# A minibinder for a Rummeliibacillus ubiquitin-like domain

The binder covers a strand, a neighbouring helix and nearby loops on its target, a ubiquitin-like domain-containing protein from Rummeliibacillus. All structures and outcomes here are computed, and none comes from a binding experiment.

Target sequence: MNHKRVTIDFMQSGGGNYDIAISQKMTVKQLLQSLAASLHTSIDLNSVIKLPLKQKTMMPEDRFMDYSISNGELLVVYSEQDKKGES

Starting binder, 94 residues: SEEELEEILEEALSFHPPVILRKDGKTYYIIYDEETKYIFVFERVGFEFILKSVADVSGGEGKEIPLEEVNEDHFPKSLKEFLEKAKKVREENQ

Co-folded model of the target and the binder:
Amino acid sequence: MNHKRVTIDFMQSGGGNYDIAISQKMTVKQLLQSLAASLHTSIDLNSVIKLPLKQKTMMPEDRFMDYSISNGELLVVYSEQDKKGES
Amino acid sequence: SEEELEEILEEALSFHPPVILRKDGKTYYIIYDEETKYIFVFERVGFEFILKSVADVSGGEGKEIPLEEVNEDHFPKSLKEFLEKAKKVREENQ
């Protein structure tokens, strides 16, 4: 199993950021579901994750292994409300 | 050998890839099971995994199940197998 250390950032929804390790087999949706109750953050499970360092956007069913995530990657979470304000 | 023990634990979690969170000097393994819609949170201390919470997220927000009400039927088989392997690894390392 190949875990990557990343920072996940919820600042678009008013949340904080967190240093986590993720499995590259996970989807965006699985990651967000795992974090929802544990961080006491209301998370839209249809959120997308933007990778500003790679200039890419991951959809809920996308797996991290398909995006060549590096240690130190920044994951910026955009909820459905944020998607309407940013395309 | 510590690397070998870590590899064994990682393989045991292959069906339930954890999110690993470091907070306040502690390490937590957060495991979501899609079948049950339960989130299991363990604190990891060495090779010991201490169950800290179980939450039912089928309703979206998560409703914590009191730990005294948690039993074997709440755990998927693959997670039980992980916990047994972790216990065995810990015993071999004592």

Initially, binder Ile20 pairs backbone to backbone with target Ala21, while binder Val19 nestles against target Ile20, Met26, Leu31 and Ser34. Binder Ile30, Tyr32 and Ile39 lie against the target helix. Each mutant is made from, and compared with, the parent, meaning the best design so far. Mutations always refer to the binder.

## The pairing strand and an outlying loop

Q: Does p.Arg22Ala strengthen binding to the target?

A: No, predicted binding stays about the same. Arg22, on the binder's first strand, only grazes target Asp19, whereas alanine forms a backbone hydrogen bond with it. That bond needs no particular side chain and brings no clear benefit here, so the parent stays.

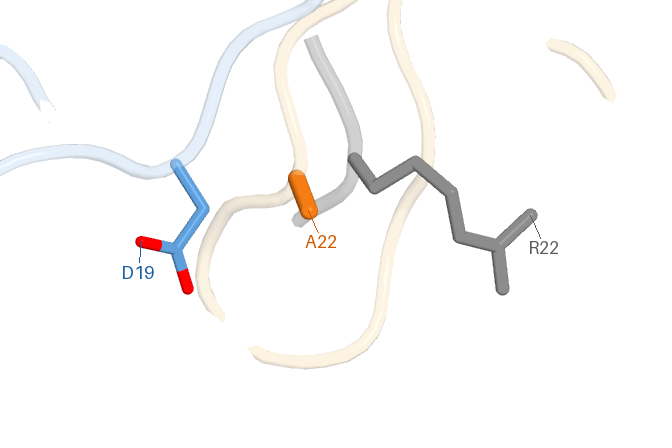
The p.Arg22Ala site, with the old side chain in gray, the new one in orange and target Asp19 in blue. Throughout, dashed lines are the polar contacts of just the one model drawn; some don't hold up in repeat predictions, and the text doesn't count them.

Q: What happens to binding when the binder carries p.Glu61Asp?

A: Predicted binding stays level. The mutation shortens an acidic loop side chain, and neither version has a lasting contact with the target.

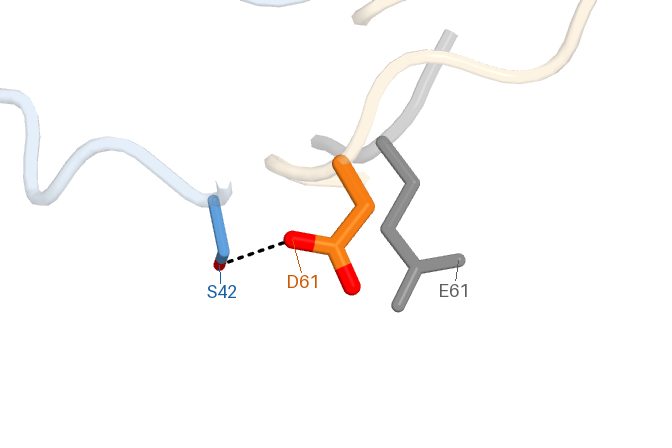
The p.Glu61Asp site with target Ser42.

Q: Does p.Glu61Thr damage binding?

A: It doesn't; modelled binding is stable. Threonine removes the negative charge and, like glutamate, finds no steady partner on the target.

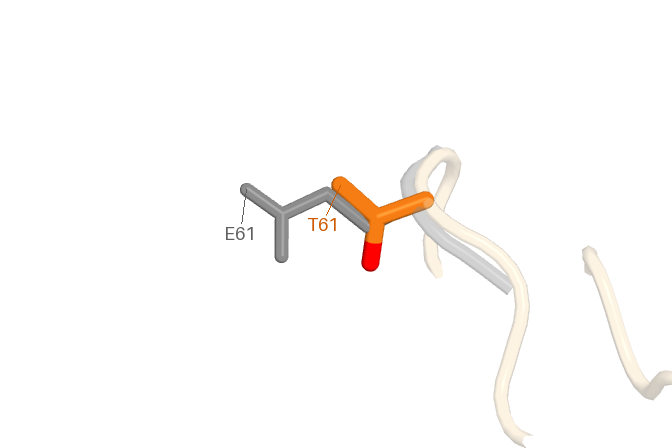
The p.Glu61Thr site, with no target residue close enough to draw.

Q: Does p.Glu61Gly leave binding unchanged?

A: Yes, predicted binding is essentially unchanged. Glycine makes no steady contact either. Since even removing the side chain is tolerated, it probably contributes little to the interface. The parent keeps Glu61.

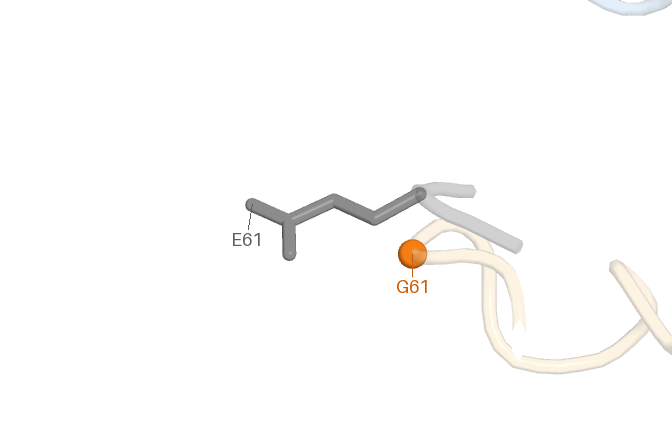
The p.Glu61Gly site, with the old binder laid onto the new pose and no target residue near enough to draw.

Q: How does p.Ile20Tyr rate as a modification?

A: Harmful, according to the prediction. On the first strand, binder Ile20 rests against target His3 and Ala21 and shares a backbone hydrogen bond with the latter. With tyrosine, no reliable binding arrangement emerges. The bulky ring may be hard to fit while the strands stay paired.

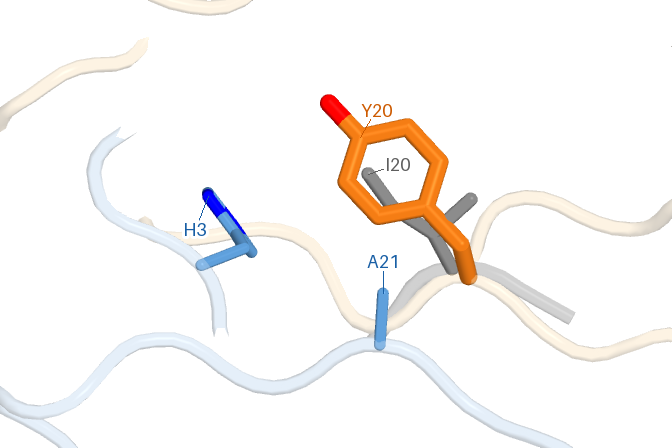
The p.Ile20Tyr site with target His3 and Ala21.

## The binder's sheet and first helix

Q: Is the p.Val41Thr mutant expected to keep, gain or lose binding?

A: It is expected to gain binding. Val41, on the binder's third strand, only brushes target Ser38, while threonine settles against it. Binder Leu21 also gains contact with target Leu39, and binder Lys23 with target Tyr18 and Leu39. Threonine keeps valine's branched shape but replaces a methyl with a hydroxyl, which may better suit a neighbouring serine. This mutant becomes the parent.

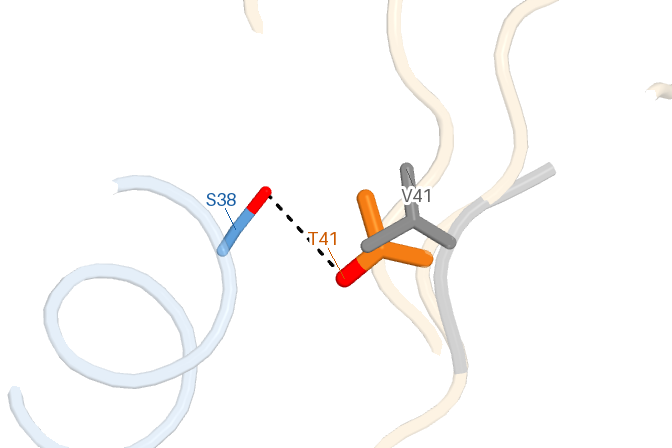
The p.Val41Thr site with target Ser38.

Q: Does p.Ile39His strengthen binding?

A: No, predicted binding gets weaker. On the third strand, histidine keeps isoleucine's contacts with target Gln33, Ser34 and Ala37, and adds a hydrogen bond to the Ser34 backbone. However, binder Tyr32 loses target Gln30, binder Thr41 loses target Ser38, and the backbone of binder Gly60 no longer bonds to target Gln33. The flat, polar ring may shift how the sheet meets the helix.

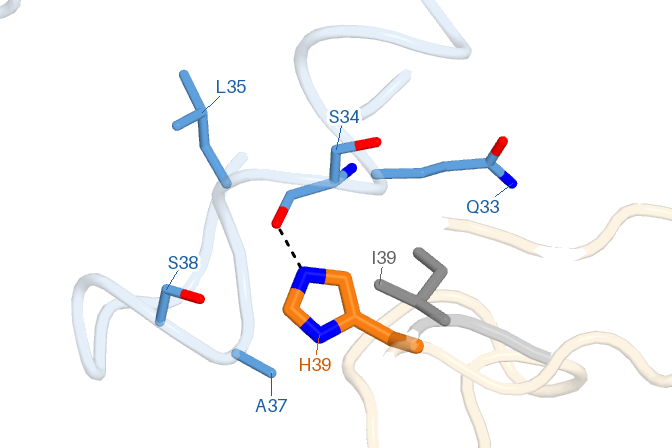
The p.Ile39His site with target Gln33, Ser34, Leu35, Ala37 and Ser38.

Q: What happens to binding with p.Ala12Leu?

A: Binding is predicted to deteriorate. Neither residue, in the binder's first helix, touches the target steadily. Yet binder Tyr32 loses target Gln30, and binder Gly60 loses its hydrogen bond to target Gln33, suggesting an indirect effect of the larger side chain.

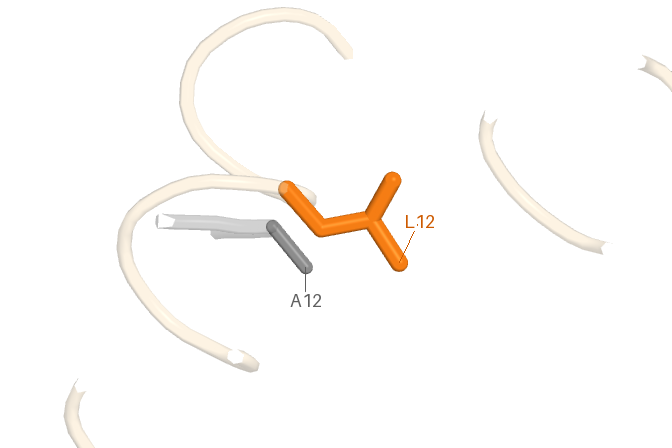
The p.Ala12Leu site, with no target residue within drawing range.

Q: Does p.Ile20Ala damage binding?

A: It does; predicted binding suffers badly. In the parent, binder Ile20 both contacts target Ala21 and pairs with its backbone, but the mutant cannot be placed on the target with confidence. As tyrosine also fares poorly, this position seems to need isoleucine's intermediate size and strand-favoring branched shape.

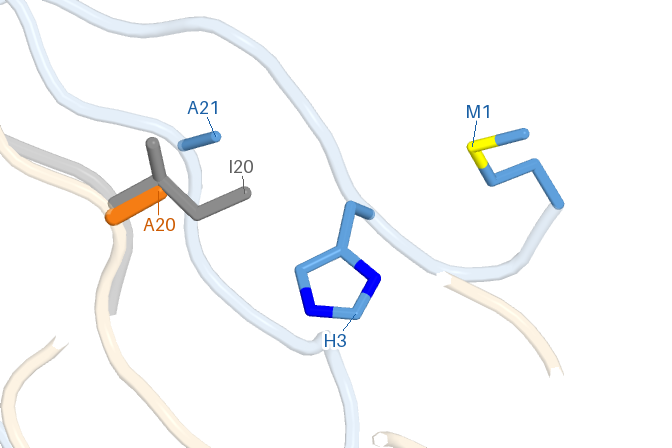
The p.Ile20Ala site with target Met1, His3 and Ala21.

Q: Does p.Lys37Gly leave binding unchanged?

A: Yes, computed binding is about the same. Neither residue at this third-strand position engages the target consistently, which may be why the long, charged side chain is dispensable. The mutation is not carried forward.

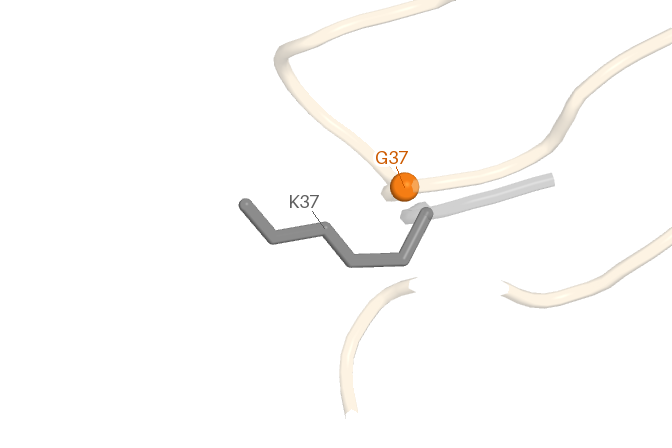
The p.Lys37Gly site, with no target residue close enough to show.

Q: How does p.Thr41Leu rate?

A: Most likely harmful to predicted binding. Leucine only skims target Ser38, where threonine sits snugly, and binder Leu21 and Lys23 lose the contacts that arrived with Thr41. A longer, purely hydrophobic side chain seems a poor fit here.

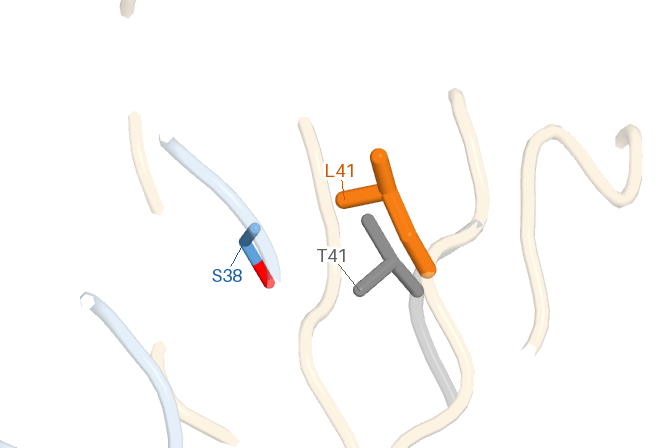
The p.Thr41Leu site with target Ser38.

Q: Is the p.Ile30Arg mutant expected to keep, gain or lose binding?

A: It is expected to lose a great deal. Ile30, on the binder's second strand, lies against target Ser34 and Ser38, while arginine yields no dependable model of the complex. A long, charged side chain is probably difficult to bury between sheet and helix.

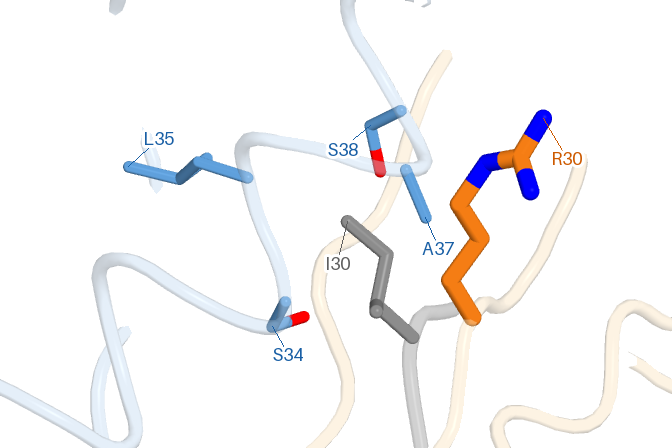
The p.Ile30Arg site with target Ser34, Leu35, Ala37 and Ser38.

Q: Does p.Thr41Ala strengthen binding?

A: No, modelled binding weakens. Alanine hardly reaches threonine's partner, target Ser38. Binder Leu21 and Lys23 both lose target Leu39, and binder Gly60 loses its bond to target Gln33. With valine, leucine and alanine all behind threonine, both shape and polarity appear to matter.

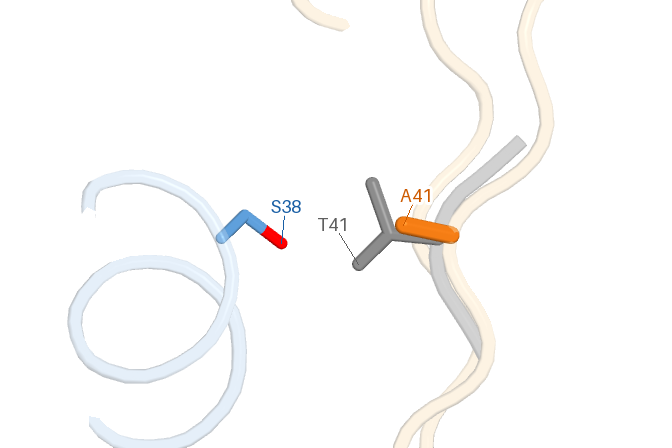
The p.Thr41Ala site with target Ser38.

## From the first helix into the pairing strand

Q: What happens to binding when the binder carries p.Pro18Thr?

A: Predicted binding improves greatly. At the start of the first strand, the backbone of binder Pro18 hydrogen-bonds to target His3, whereas threonine pairs with the backbone of target Ser23. Binder Leu13, Pro17 and Val19 gain contacts with target His3, Met26 and Ile22, respectively. Proline lacks a backbone NH, so replacing it plausibly lets the strand pairing extend. This mutant becomes the parent.

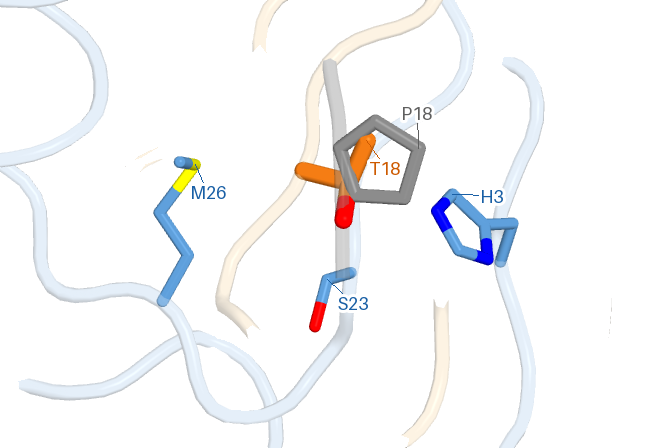
The p.Pro18Thr site with target His3, Ser23 and Met26.

Q: Does p.Ala12Leu damage binding in the parent carrying Thr18?

A: It doesn't; predicted binding improves, and this mutant becomes the parent. Neither alanine nor leucine holds a target contact, so the contacts do not explain the gain. The same mutation is unfavorable alongside binder Pro18, suggesting that its effect depends on the surrounding structure.

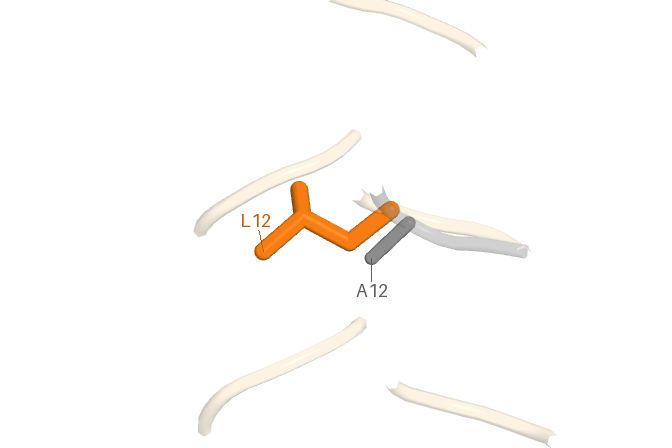
The p.Ala12Leu site, with no target residue near enough to show.

Q: Does p.Pro17Asp leave binding unchanged?

A: No, computed binding drops sharply. Binder Pro17, in the loop before the first strand, leans on target Lys25 and Met26, while aspartate keeps only Met26. Binder Val19 loses target Ile22, and binder Tyr32 loses both its contact with target Gln30 and its hydrogen bond to target Gln33. Proline's rigid, nonpolar ring probably serves better than a negative charge, even near a lysine.

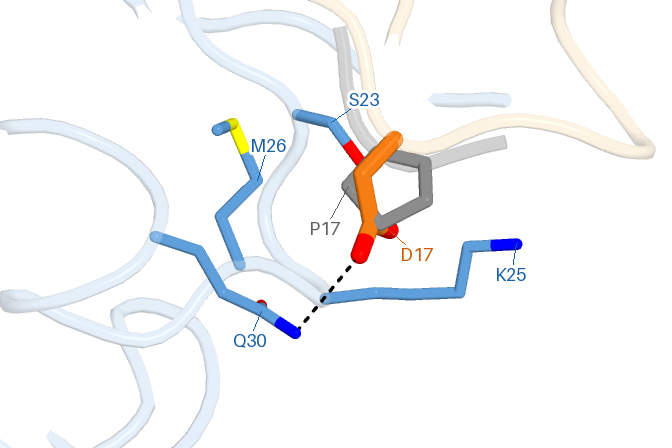
The p.Pro17Asp site with target Ser23, Lys25, Met26 and Gln30.

## The face of the target helix

Q: How does p.Ile39Leu rate as a modification?

A: Very harmful, by prediction. Binder Ile39 spans target Gln33, Ser34 and Ala37, but leucine retains only Ser34. Binder Thr41 also trades its packing against target Ser38 for a hydrogen bond. Leucine matches isoleucine in size but, like histidine, lacks a branch next to the backbone, so that shape is probably important.

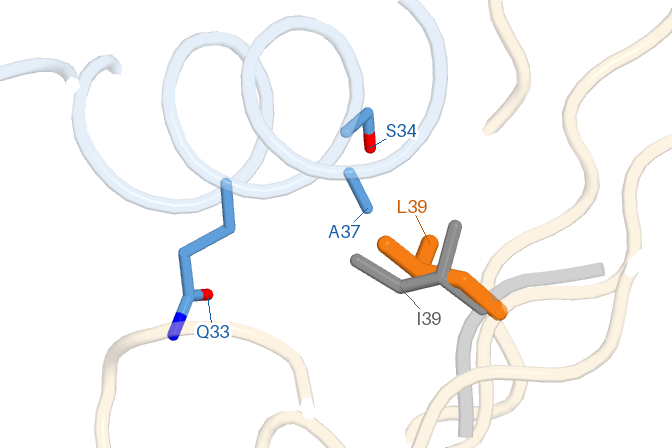
The p.Ile39Leu site with target Gln33, Ser34 and Ala37.

## The whole interface

The best design carries p.Ala12Leu + p.Pro18Thr + p.Val41Thr. Its interface is confidently modelled, and its predicted binding is far better than that of the starting binder.

Final sequence: SEEELEEILEELLSFHPTVILRKDGKTYYIIYDEETKYIFTFERVGFEFILKSVADVSGGEGKEIPLEEVNEDHFPKSLKEFLEKAKKVREENQ

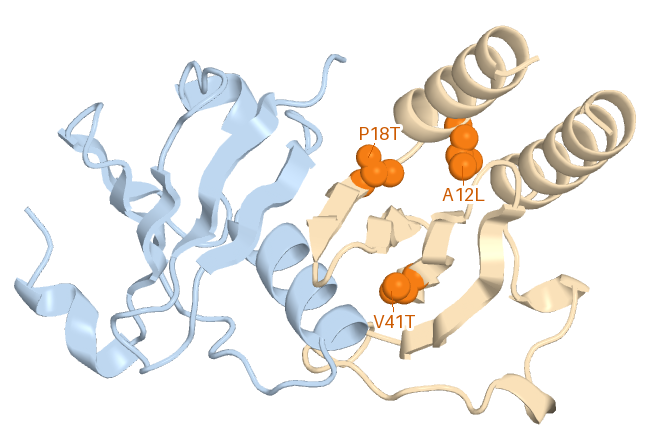
The final complex, with the target in pale blue, the binder in pale orange and the side chains that differ from the start as orange spheres.

The predictions favor a binder strand that pairs along the target's strand, with binder Thr18, Ile20 and Arg22 bonding backbone to backbone with target Ser23, Ala21 and Asp19, respectively. Proline suits binder position 17, against target Lys25 and Met26, but position 18 does much better with threonine. Hydrophobic binder Val19 and Leu21 cover the patch around target Ile20, although neither is varied here.

Against the target helix, the predictions favor side chains branched close to the backbone: isoleucine at binder positions 30 and 39, and threonine at 41. Binder positions 22, 37 and 61 tolerate the changes tried, while Leu12 helps only once Thr18 is present. The changes to avoid are a much larger or smaller residue at binder position 20 or 41, aspartate at 17, arginine at 30, and a different shape at 39, even one that adds a hydrogen bond.